Student: I'd like to understand the surface this 90-residue minibinder covers on its target, a PAAR motif-containing protein. Here are the two starting sequences.
Target: MPGQLLHLGATVMCAHSGPAQPTKTEPRVLINGMPAVTAVAPYTVAGCTLLQPPGPCLTAQWVSTATRVRIGGAPALLSDGRAQCTPTGTPLTVSATQTRVKGT
Starting binder: GEDALEAKFEEAAELIREMIRGLDIDEEDLEVVMKDPDNPDITFTAILSSSDEEREEKDGKLLVRTRFRITATTPDGVETREFDHEFEAD

Here is the predicted structure of the unmutated complex.
Amino acid sequence: MPGQLLHLGATVMCAHSGPAQPTKTEPRVLINGMPAVTAVAPYTVAGCTLLQPPGPCLTAQWVSTATRVRIGGAPALLSDGRAQCTPTGTPLTVSATQTRVKGT
Amino acid sequence: GEDALEAKFEEAAELIREMIRGLDIDEEDLEVVMKDPDNPDITFTAILSSSDEEREEKDGKLLVRTRFRITATTPDGVETREFDHEFEAD
């Protein structure tokens, strides 16, 4: 169903409170003043608190993204999308982004 | 020149078209700013609104047409073009 569109300002964390950031943005396109983010590249995680194997979370790949909204030829990212961290296999959580626009 | 600017308008319009068929703009207009990677002094701005969407049933299919304007801000001034995108709704 529709989820809120992510941009660079979104708050995204691993399951162990490690902030996640995109490795690439779409700087040509600003959504409400912030660069758009897409599935073109993975996220990186810093500060994951799971210090025992299989942790810490280091990167994350999106496995569920927008199916209709594309930005610069790549699928948009949504607040109800799913990403999995490597090497932990645990999800990312989107706790905040923008509230004006949803997409599929 | 003008041919180069028209090509950039079309590129900006295509960025908007690939976005709008999946968007649901509920409360406030969406501002999309599209920067020209070759020319940092040129930007394209579109304001997208749910009120710019029209729906029509044709041959048992629901067609959605969205009209939008793109404004280019350049060192030489401001220019505006109108575009549309028609797609089949789910």
What does the covered surface look like?

Tutor: It is greasy in the middle and strongly basic around it. Two target strands contribute V29, L30 and I31, and V101, K102 and G103. Loops add R28, R68, V69, R70, I71, G72, R100 and T104, among others. The starting binder meets the positive charges with acids: its E11 pairs with the target's R28, its E28 with R100 and its D90 with R68. Binder residues L23, I25 and L30 pack against the target's V101, while binder strands 1 and 2 make backbone hydrogen bonds to the target. Nothing here has been tested at the bench: the structures, and every verdict on binding, are a model's predictions.

Student: Let me start in the loop after binder strand 1, with D26E. Both residues are acids, so does one extra carbon matter?

Tutor: Predicted affinity rises, and D26E joins the baseline. D26 made only slight contact with the target's R100 and K102. E26 packs against R100 and forms a backbone-to-backbone hydrogen bond with it. Elsewhere, the binder's D29 gains a backbone hydrogen bond to R100, while I25 loses its packing on V101. The likely reason is length: glutamate keeps the negative charge but reaches further over a basic patch.

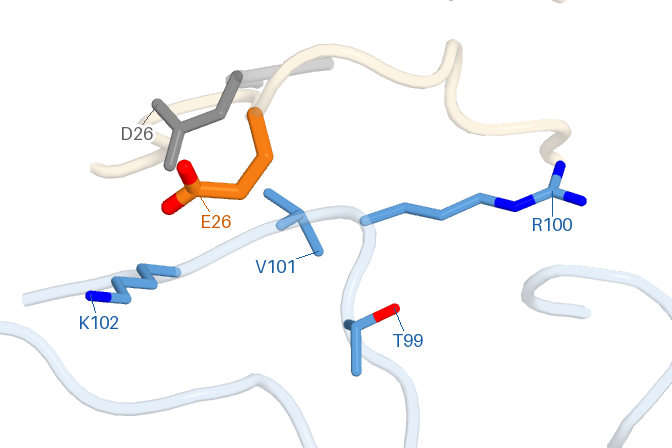
Close-up of D26E, with the old side chain in gray, the new one in orange and target residues T99, R100, V101 and K102 in blue. The close-ups each come from a single predicted structure, whose polar contacts are dashed; the discussion ignores those that don't recur across predictions.

Student: What about G22P, in the loop just before binder strand 1?

Tutor: This one is predicted to be severely damaging, so the baseline stays as it is. G22 shares a backbone-to-backbone hydrogen bond with the target's T104. With P22, the model can no longer place the binder reliably, so there are no new contacts to interpret. Proline is bulkier and more rigid than glycine, and the loop probably can't absorb that.

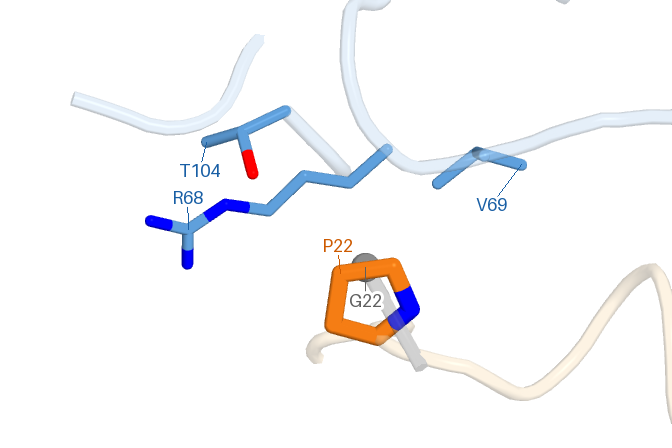
Close-up of G22P beside target residues R68, V69 and T104.

Student: On helix 1, E18F swaps an acid for a large aromatic. How does that do?

Tutor: E18F is expected to be a weaker binder, and it isn't kept. In the baseline, the E18 side chain hydrogen-bonds to the backbone of the target's G72 and G73, and the residue packs on R70, I71 and G72. F18 keeps the backbone bond with R70 and the packing on R70, but loses the rest. Phenylalanine's side chain has no polar group to replace those hydrogen bonds, which probably explains the drop.

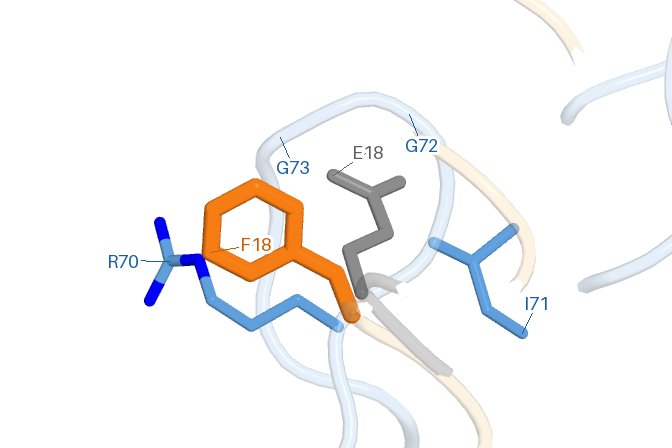
Close-up of E18F with target residues R70, I71, G72 and G73.

Student: K35A, in binder strand 2, trims a long side chain to a stub. Does the strand care?

Tutor: It seems to, because K35A is computed to be strongly unfavorable and is dropped. K35 packs on the target's L30 and has a backbone-to-backbone hydrogen bond with R28. The model finds no dependable placement for A35. Perhaps alanine is simply too small to cover L30, though without a trusted pose that remains a guess.

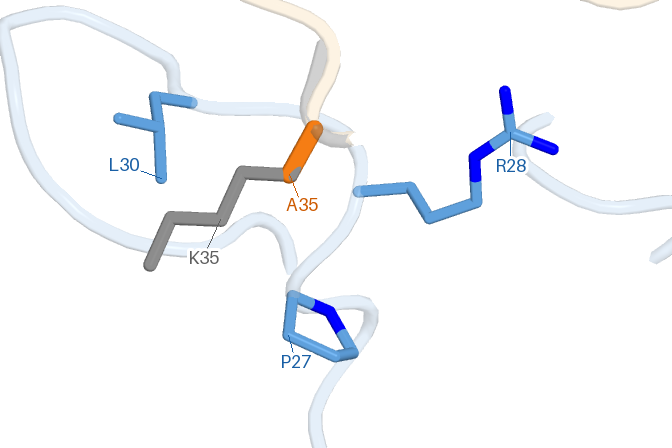
Close-up of K35A near target residues P27, R28 and L30.

Student: Now a pair: M19Y + D29L, one on helix 1 and one in the loop between binder strands 1 and 2.

Tutor: Predicted affinity falls sharply, and neither mutation is carried forward. M19 packs on the target's I71, and D29 has a backbone hydrogen bond to R100. Both contacts vanish along with any trustworthy pose. Tyrosine is bigger and more polar than methionine, which may not suit the spot by I71, but this variant can't say which mutation does the harm.

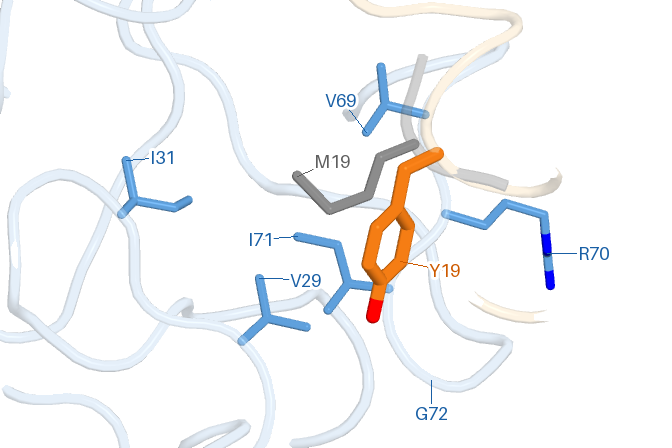
Close-up of M19Y, from the pair M19Y + D29L, with target residues V29, I31, V69, R70, I71 and G72.

Student: Another pair is G22S + L30A: a small polar residue in the loop, and a shortened side chain in binder strand 2.

Tutor: The pair is expected to be a much weaker binder, so the baseline holds. The backbone bond from G22 to T104 and the packing of the binder's L30 on the target's V101 are both lost, again with no reliable placement. Alanine offers less greasy surface than leucine, and serine adds a side chain where there was none. Either could contribute, and the blame can't be divided.

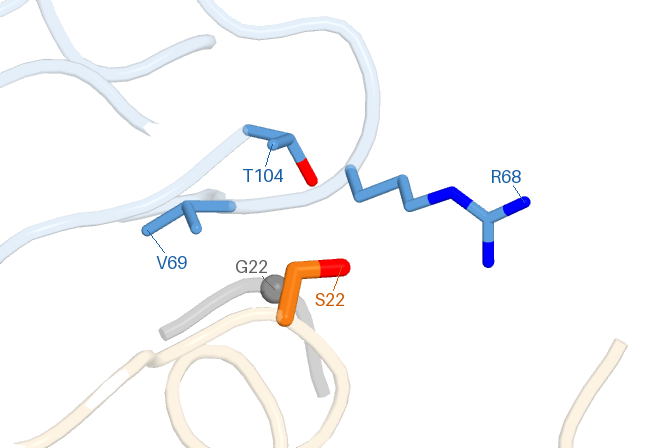
Close-up of G22S, from the pair G22S + L30A, with target residues R68, V69 and T104.

Student: Then G22W alone, the largest side chain at that same loop position. Could it find something to pack on?

Tutor: Not according to the model, which computes G22W to be very unfavorable. The baseline is unchanged. The bond with T104 disappears, and the predicted complex is no longer trustworthy. Size is the natural suspect, since glycine has no side chain and tryptophan has the bulkiest.

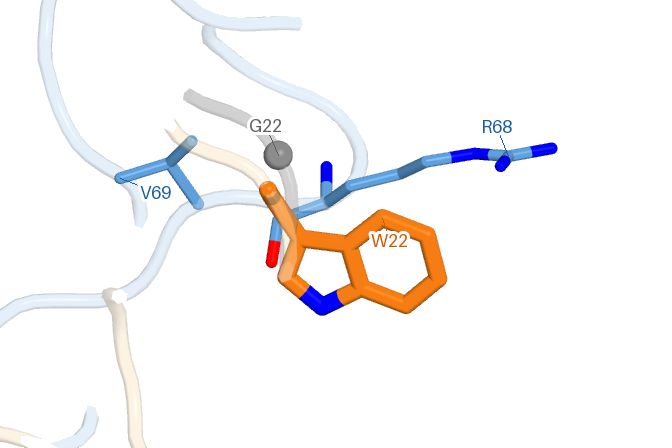
Close-up of G22W beside target residues R68 and V69.

Student: E28P + K35E touches the loop between binder strands 1 and 2, and then strand 2. What happens?

Tutor: The two together are predicted to be heavily damaging, and both are left out. E28 packs on the target's R100 and forms a salt bridge with it, while K35 packs on L30 and bonds to R28 through its backbone. None of this survives in a pose worth trusting. P28 can't supply the negative charge that E28 offered R100, but the share owed to each mutation is unknown.

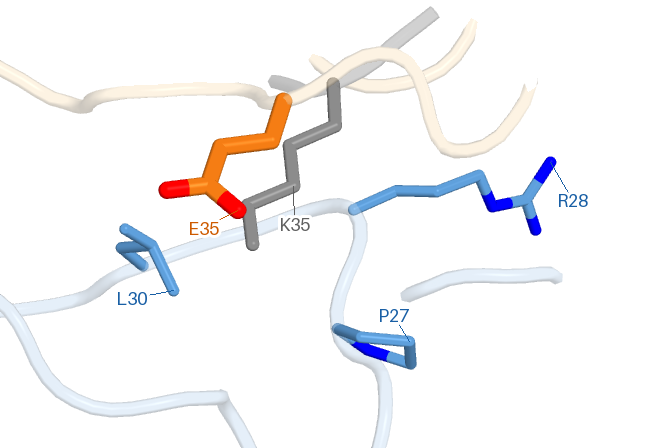
Close-up of K35E, from the pair E28P + K35E, with target residues P27, R28 and L30.

Student: Does E28G, on its own, tell us more about that loop?

Tutor: Yes: it is expected to be a weaker binder, though the pose survives. The baseline stays. G28 has lost the salt bridge and nearly all its contact with R100. The binder's E26 gains a salt bridge with K102 but no longer packs on R100, E18 leaves I71, and E88 loses a backbone hydrogen bond to R68. The simplest inference is that glycine has no side chain with which to cover R100.

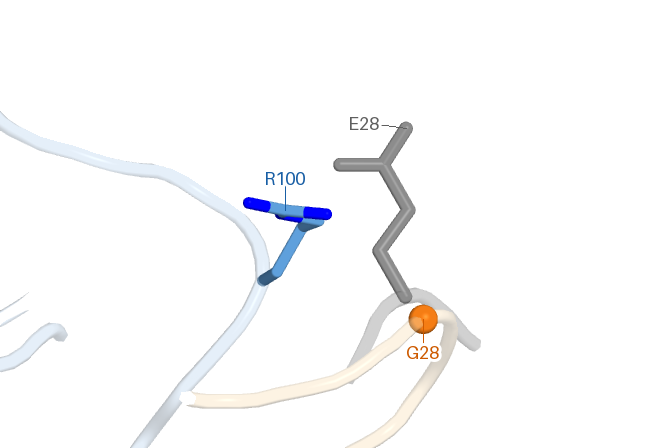
Close-up of E28G beside target residue R100.

Student: E26D + V78T puts aspartate back at position 26 and changes a residue in strand 6. Is that a fair test of the earlier mutation?

Tutor: Only partly, because two things change. The pair is computed to be unfavorable, and E26 stays in the baseline. D26 keeps the backbone bond with R100 but loses the packing, which fits a shorter side chain. V78 has no steady contact with the target, and neither does T78, so the contacts can't show whether V78T matters.

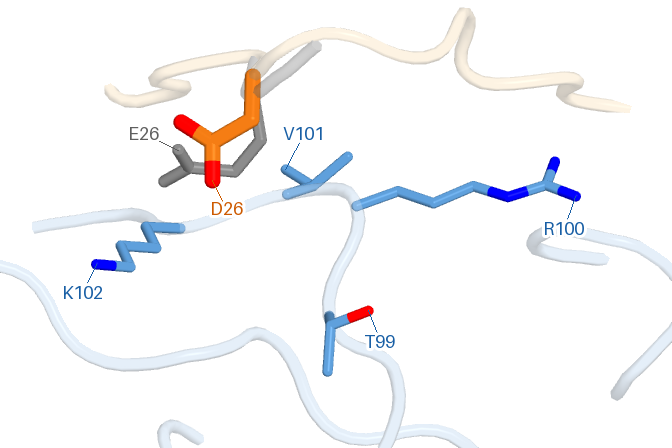
Close-up of E26D, from the pair E26D + V78T, with target residues T99, R100, V101 and K102.

Student: Back on helix 1, M19D puts a charge where methionine sat.

Tutor: Predicted affinity drops steeply, and M19 remains. Its packing on the target's I71 is lost, and the model has no confidence in where the binder now sits. A charged, shorter side chain is a poor partner for a greasy isoleucine, which is the likely cause.

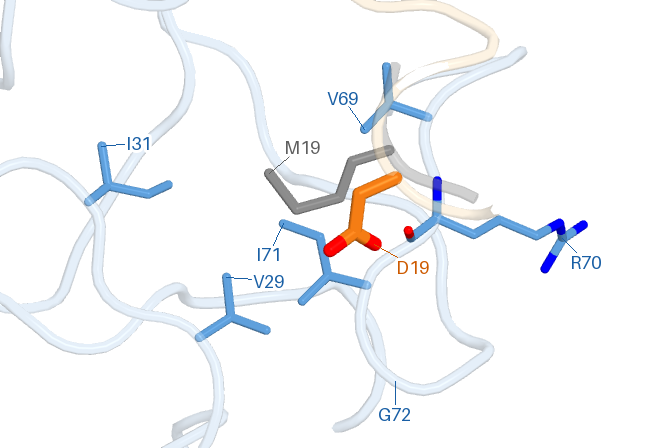
Close-up of M19D with target residues V29, I31, V69, R70, I71 and G72.

Student: E26K + E88D reverses the charge at position 26 and shortens an acid in strand 6. Which way does it go?

Tutor: Down: this variant is expected to be a weaker binder, and the baseline is kept. K26 still has its backbone bond with R100 but no longer packs on it, and D88 keeps the backbone hydrogen bond to R68. Elsewhere, the binder's V32 leaves I31, and D90 loses its salt bridge with R68. A positive charge beside R100 and K102 should be unwelcome, although E88D may share the blame.

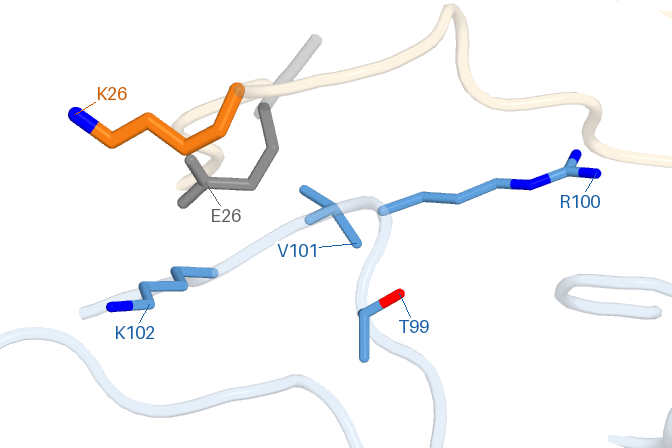
Close-up of E26K, from the pair E26K + E88D, with target residues T99, R100, V101 and K102.

Student: Would the same charge reversal matter at position 28, with E28K?

Tutor: It is predicted to be tolerated, with affinity about level, so E28 simply stays. K28 gives up the salt bridge but still packs on the target's R100. That suggests coverage of R100 counts for more here than charge. Why two positive side chains sit together at no visible cost, the contacts don't explain.

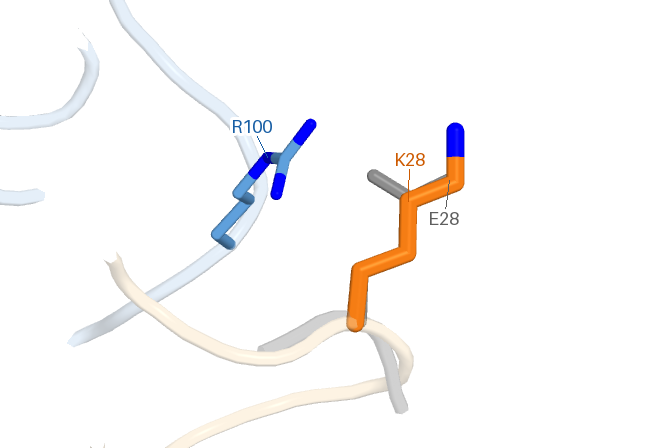
Close-up of E28K beside target residue R100.

Student: D29W + M34D brings an aromatic into the loop and an acid into binder strand 2. What do they do together?

Tutor: They come out roughly neutral in predicted affinity, and neither is adopted. W29 packs on R100 and forms a backbone-to-backbone bond with the target's N32, replacing D29's backbone bond to R100. D34 packs on R28, which M34 hardly met. The binder's L15, M19 and L23 gain packing on R28, V29 and L5, but L23 leaves V101, and E28 loses both its contacts with R100. Gains and losses probably offset each other.

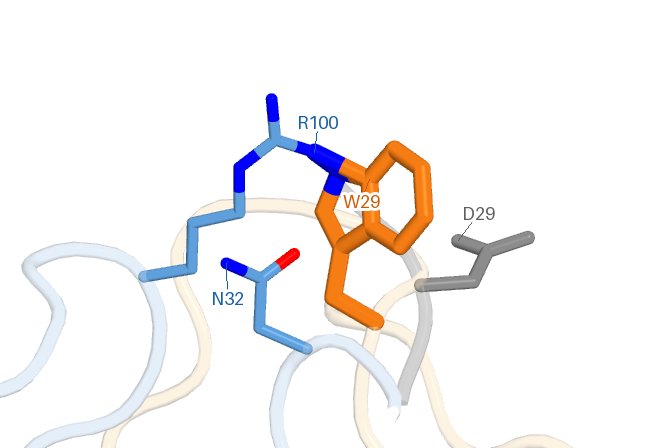
Close-up of D29W, from the pair D29W + M34D, with the old binder laid onto the new pose and target residues N32 and R100 shown.

Student: L23I, in binder strand 1, just rearranges a greasy side chain. Is there anything to see?

Tutor: There is: the mutation is predicted to be advantageous, and I23 enters the baseline. Both residues pack on the target's V69 and V101. In addition, the binder's M19 now packs on I31, and I25 packs on V101. Isoleucine matches leucine in size and greasiness, so the gain may come from these neighbors, but the contacts explain it only thinly.

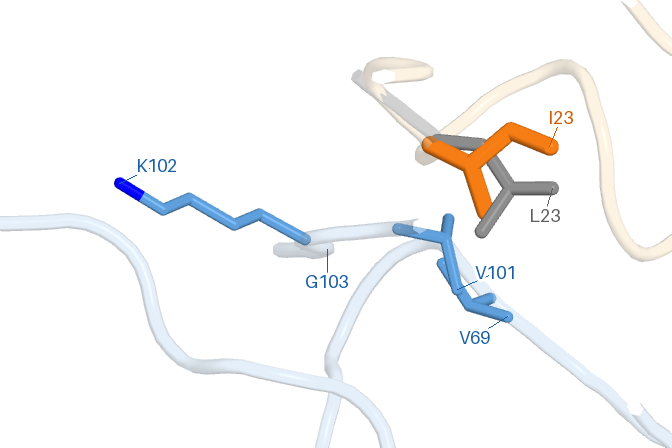
Close-up of L23I with target residues V69, V101, K102 and G103.

Student: G22I + E26Q combines a branched greasy residue at 22 with a neutral one at 26.

Tutor: The combination is computed to be strongly unfavorable, and the baseline stands. G22's bond with T104 is gone, as are E26's contacts with R100 and K102, and the pose can't be relied on. Isoleucine adds bulk at 22 and glutamine removes a negative charge at 26. Both are plausible causes, and this variant doesn't separate them.

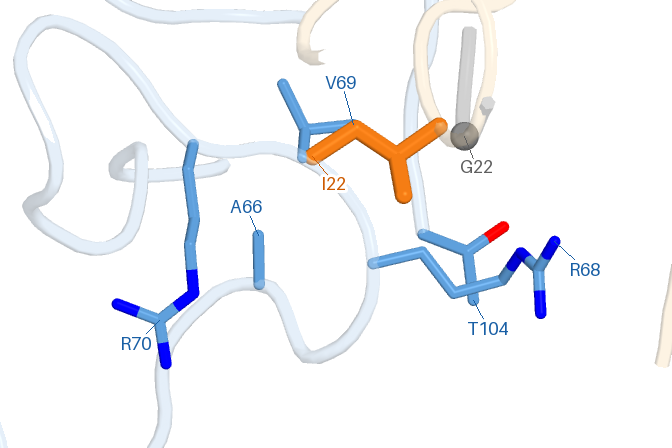
Close-up of G22I, from the pair G22I + E26Q, laid onto the earlier design's pose, with target residues A66, R68, V69, R70 and T104.

Student: And I23D, an acid at the position we just discussed in strand 1? There are basic residues nearby.

Tutor: Even so, I23D is expected to be a far weaker binder, and I23 stays. The packing on V69 and V101 is lost, with no credible pose in its place. A charged side chain facing two valines is the probable problem.

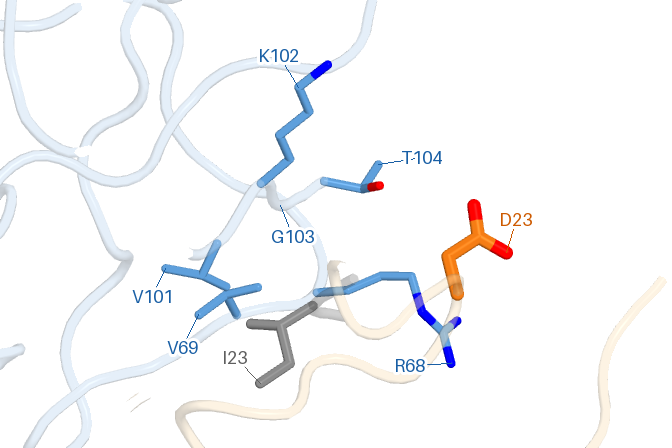
Close-up of I23D laid onto the earlier design's pose, with target residues R68, V69, V101, K102, G103 and T104.

Student: D24E + K35P lengthens an acid in strand 1 and puts proline into strand 2. How does that pair fare?

Tutor: Predicted affinity rises, and both mutations enter the baseline. E24 keeps the backbone bond with K102 and newly packs on the target's P2, as a longer side chain might. P35 loses K35's backbone bond with R28 but still packs on R28 and L30. M19 leaves I31, and R21 loses a side-chain hydrogen bond to the backbone of R68 but also moves away from the like charge of R70. The two mutations weren't separated, so the credit is shared.

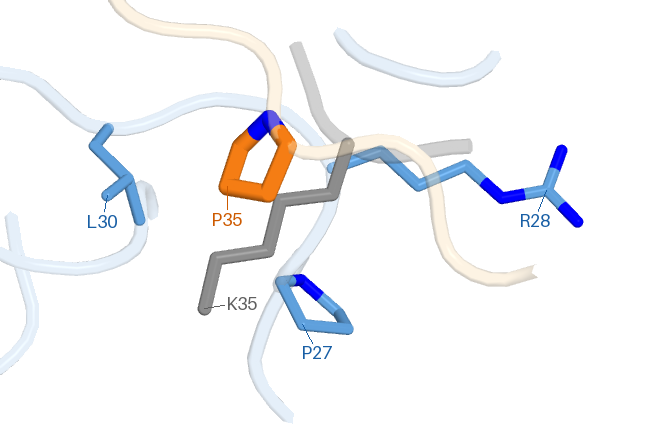
Close-up of K35P, from the pair D24E + K35P, with target residues P27, R28 and L30.

Student: So which design comes out best overall?

Tutor: This latest baseline, which carries L23I, D24E, D26E and K35P. It is predicted to bind far more strongly than the starting design, and its modelled interface is a confident one.
Best design: GEDALEAKFEEAAELIREMIRGIEIEEEDLEVVMPDPDNPDITFTAILSSSDEEREEKDGKLLVRTRFRITATTPDGVETREFDHEFEAD

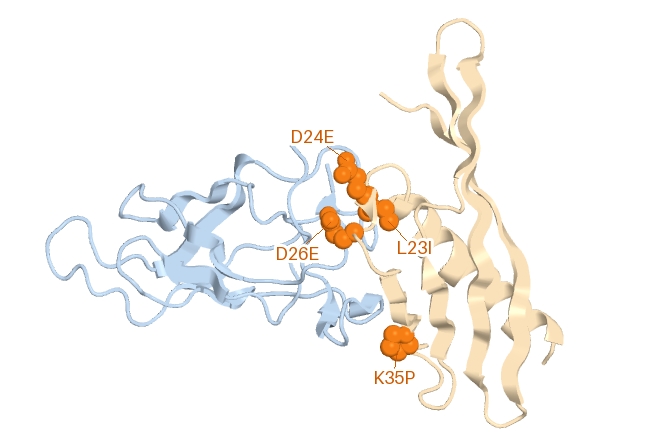
The whole final complex, with the target in pale blue, the binder in pale orange and the side chains that differ from the start as orange spheres.

Student: What does this target want from a binder, then?

Tutor: The predictions favor greasy side chains over its greasy center and acids around its basic rim. At binder position 23, isoleucine is preferred to leucine, and aspartate is very poor. Position 19 also favors methionine over aspartate; tyrosine failed there only alongside D29L. At 18, glutamate is worth keeping for its hydrogen bonds to G72 and G73.

Position 26 favors glutamate, whose gain over aspartate was seen in isolation; lysine and glutamine did badly, but always with a second mutation. Position 28 needs a side chain that covers R100: glutamate and lysine come out level, and glycine is worse. Position 22 should stay glycine, since proline and tryptophan each failed badly alone, and serine and isoleucine failed in pairs.

Position 35 is subtler. Alanine is strongly disfavored, yet proline is accepted alongside D24E, so the lysine itself isn't essential, while packing on L30 may be. Glutamate at 24 looks promising, but it was never tried without K35P. What to avoid, then, is bulk at 22, charge at 19 or 23, and stripping the side chain from 28. The acids E11 and D90 also face target arginines in the starting model, but no variant tested them directly.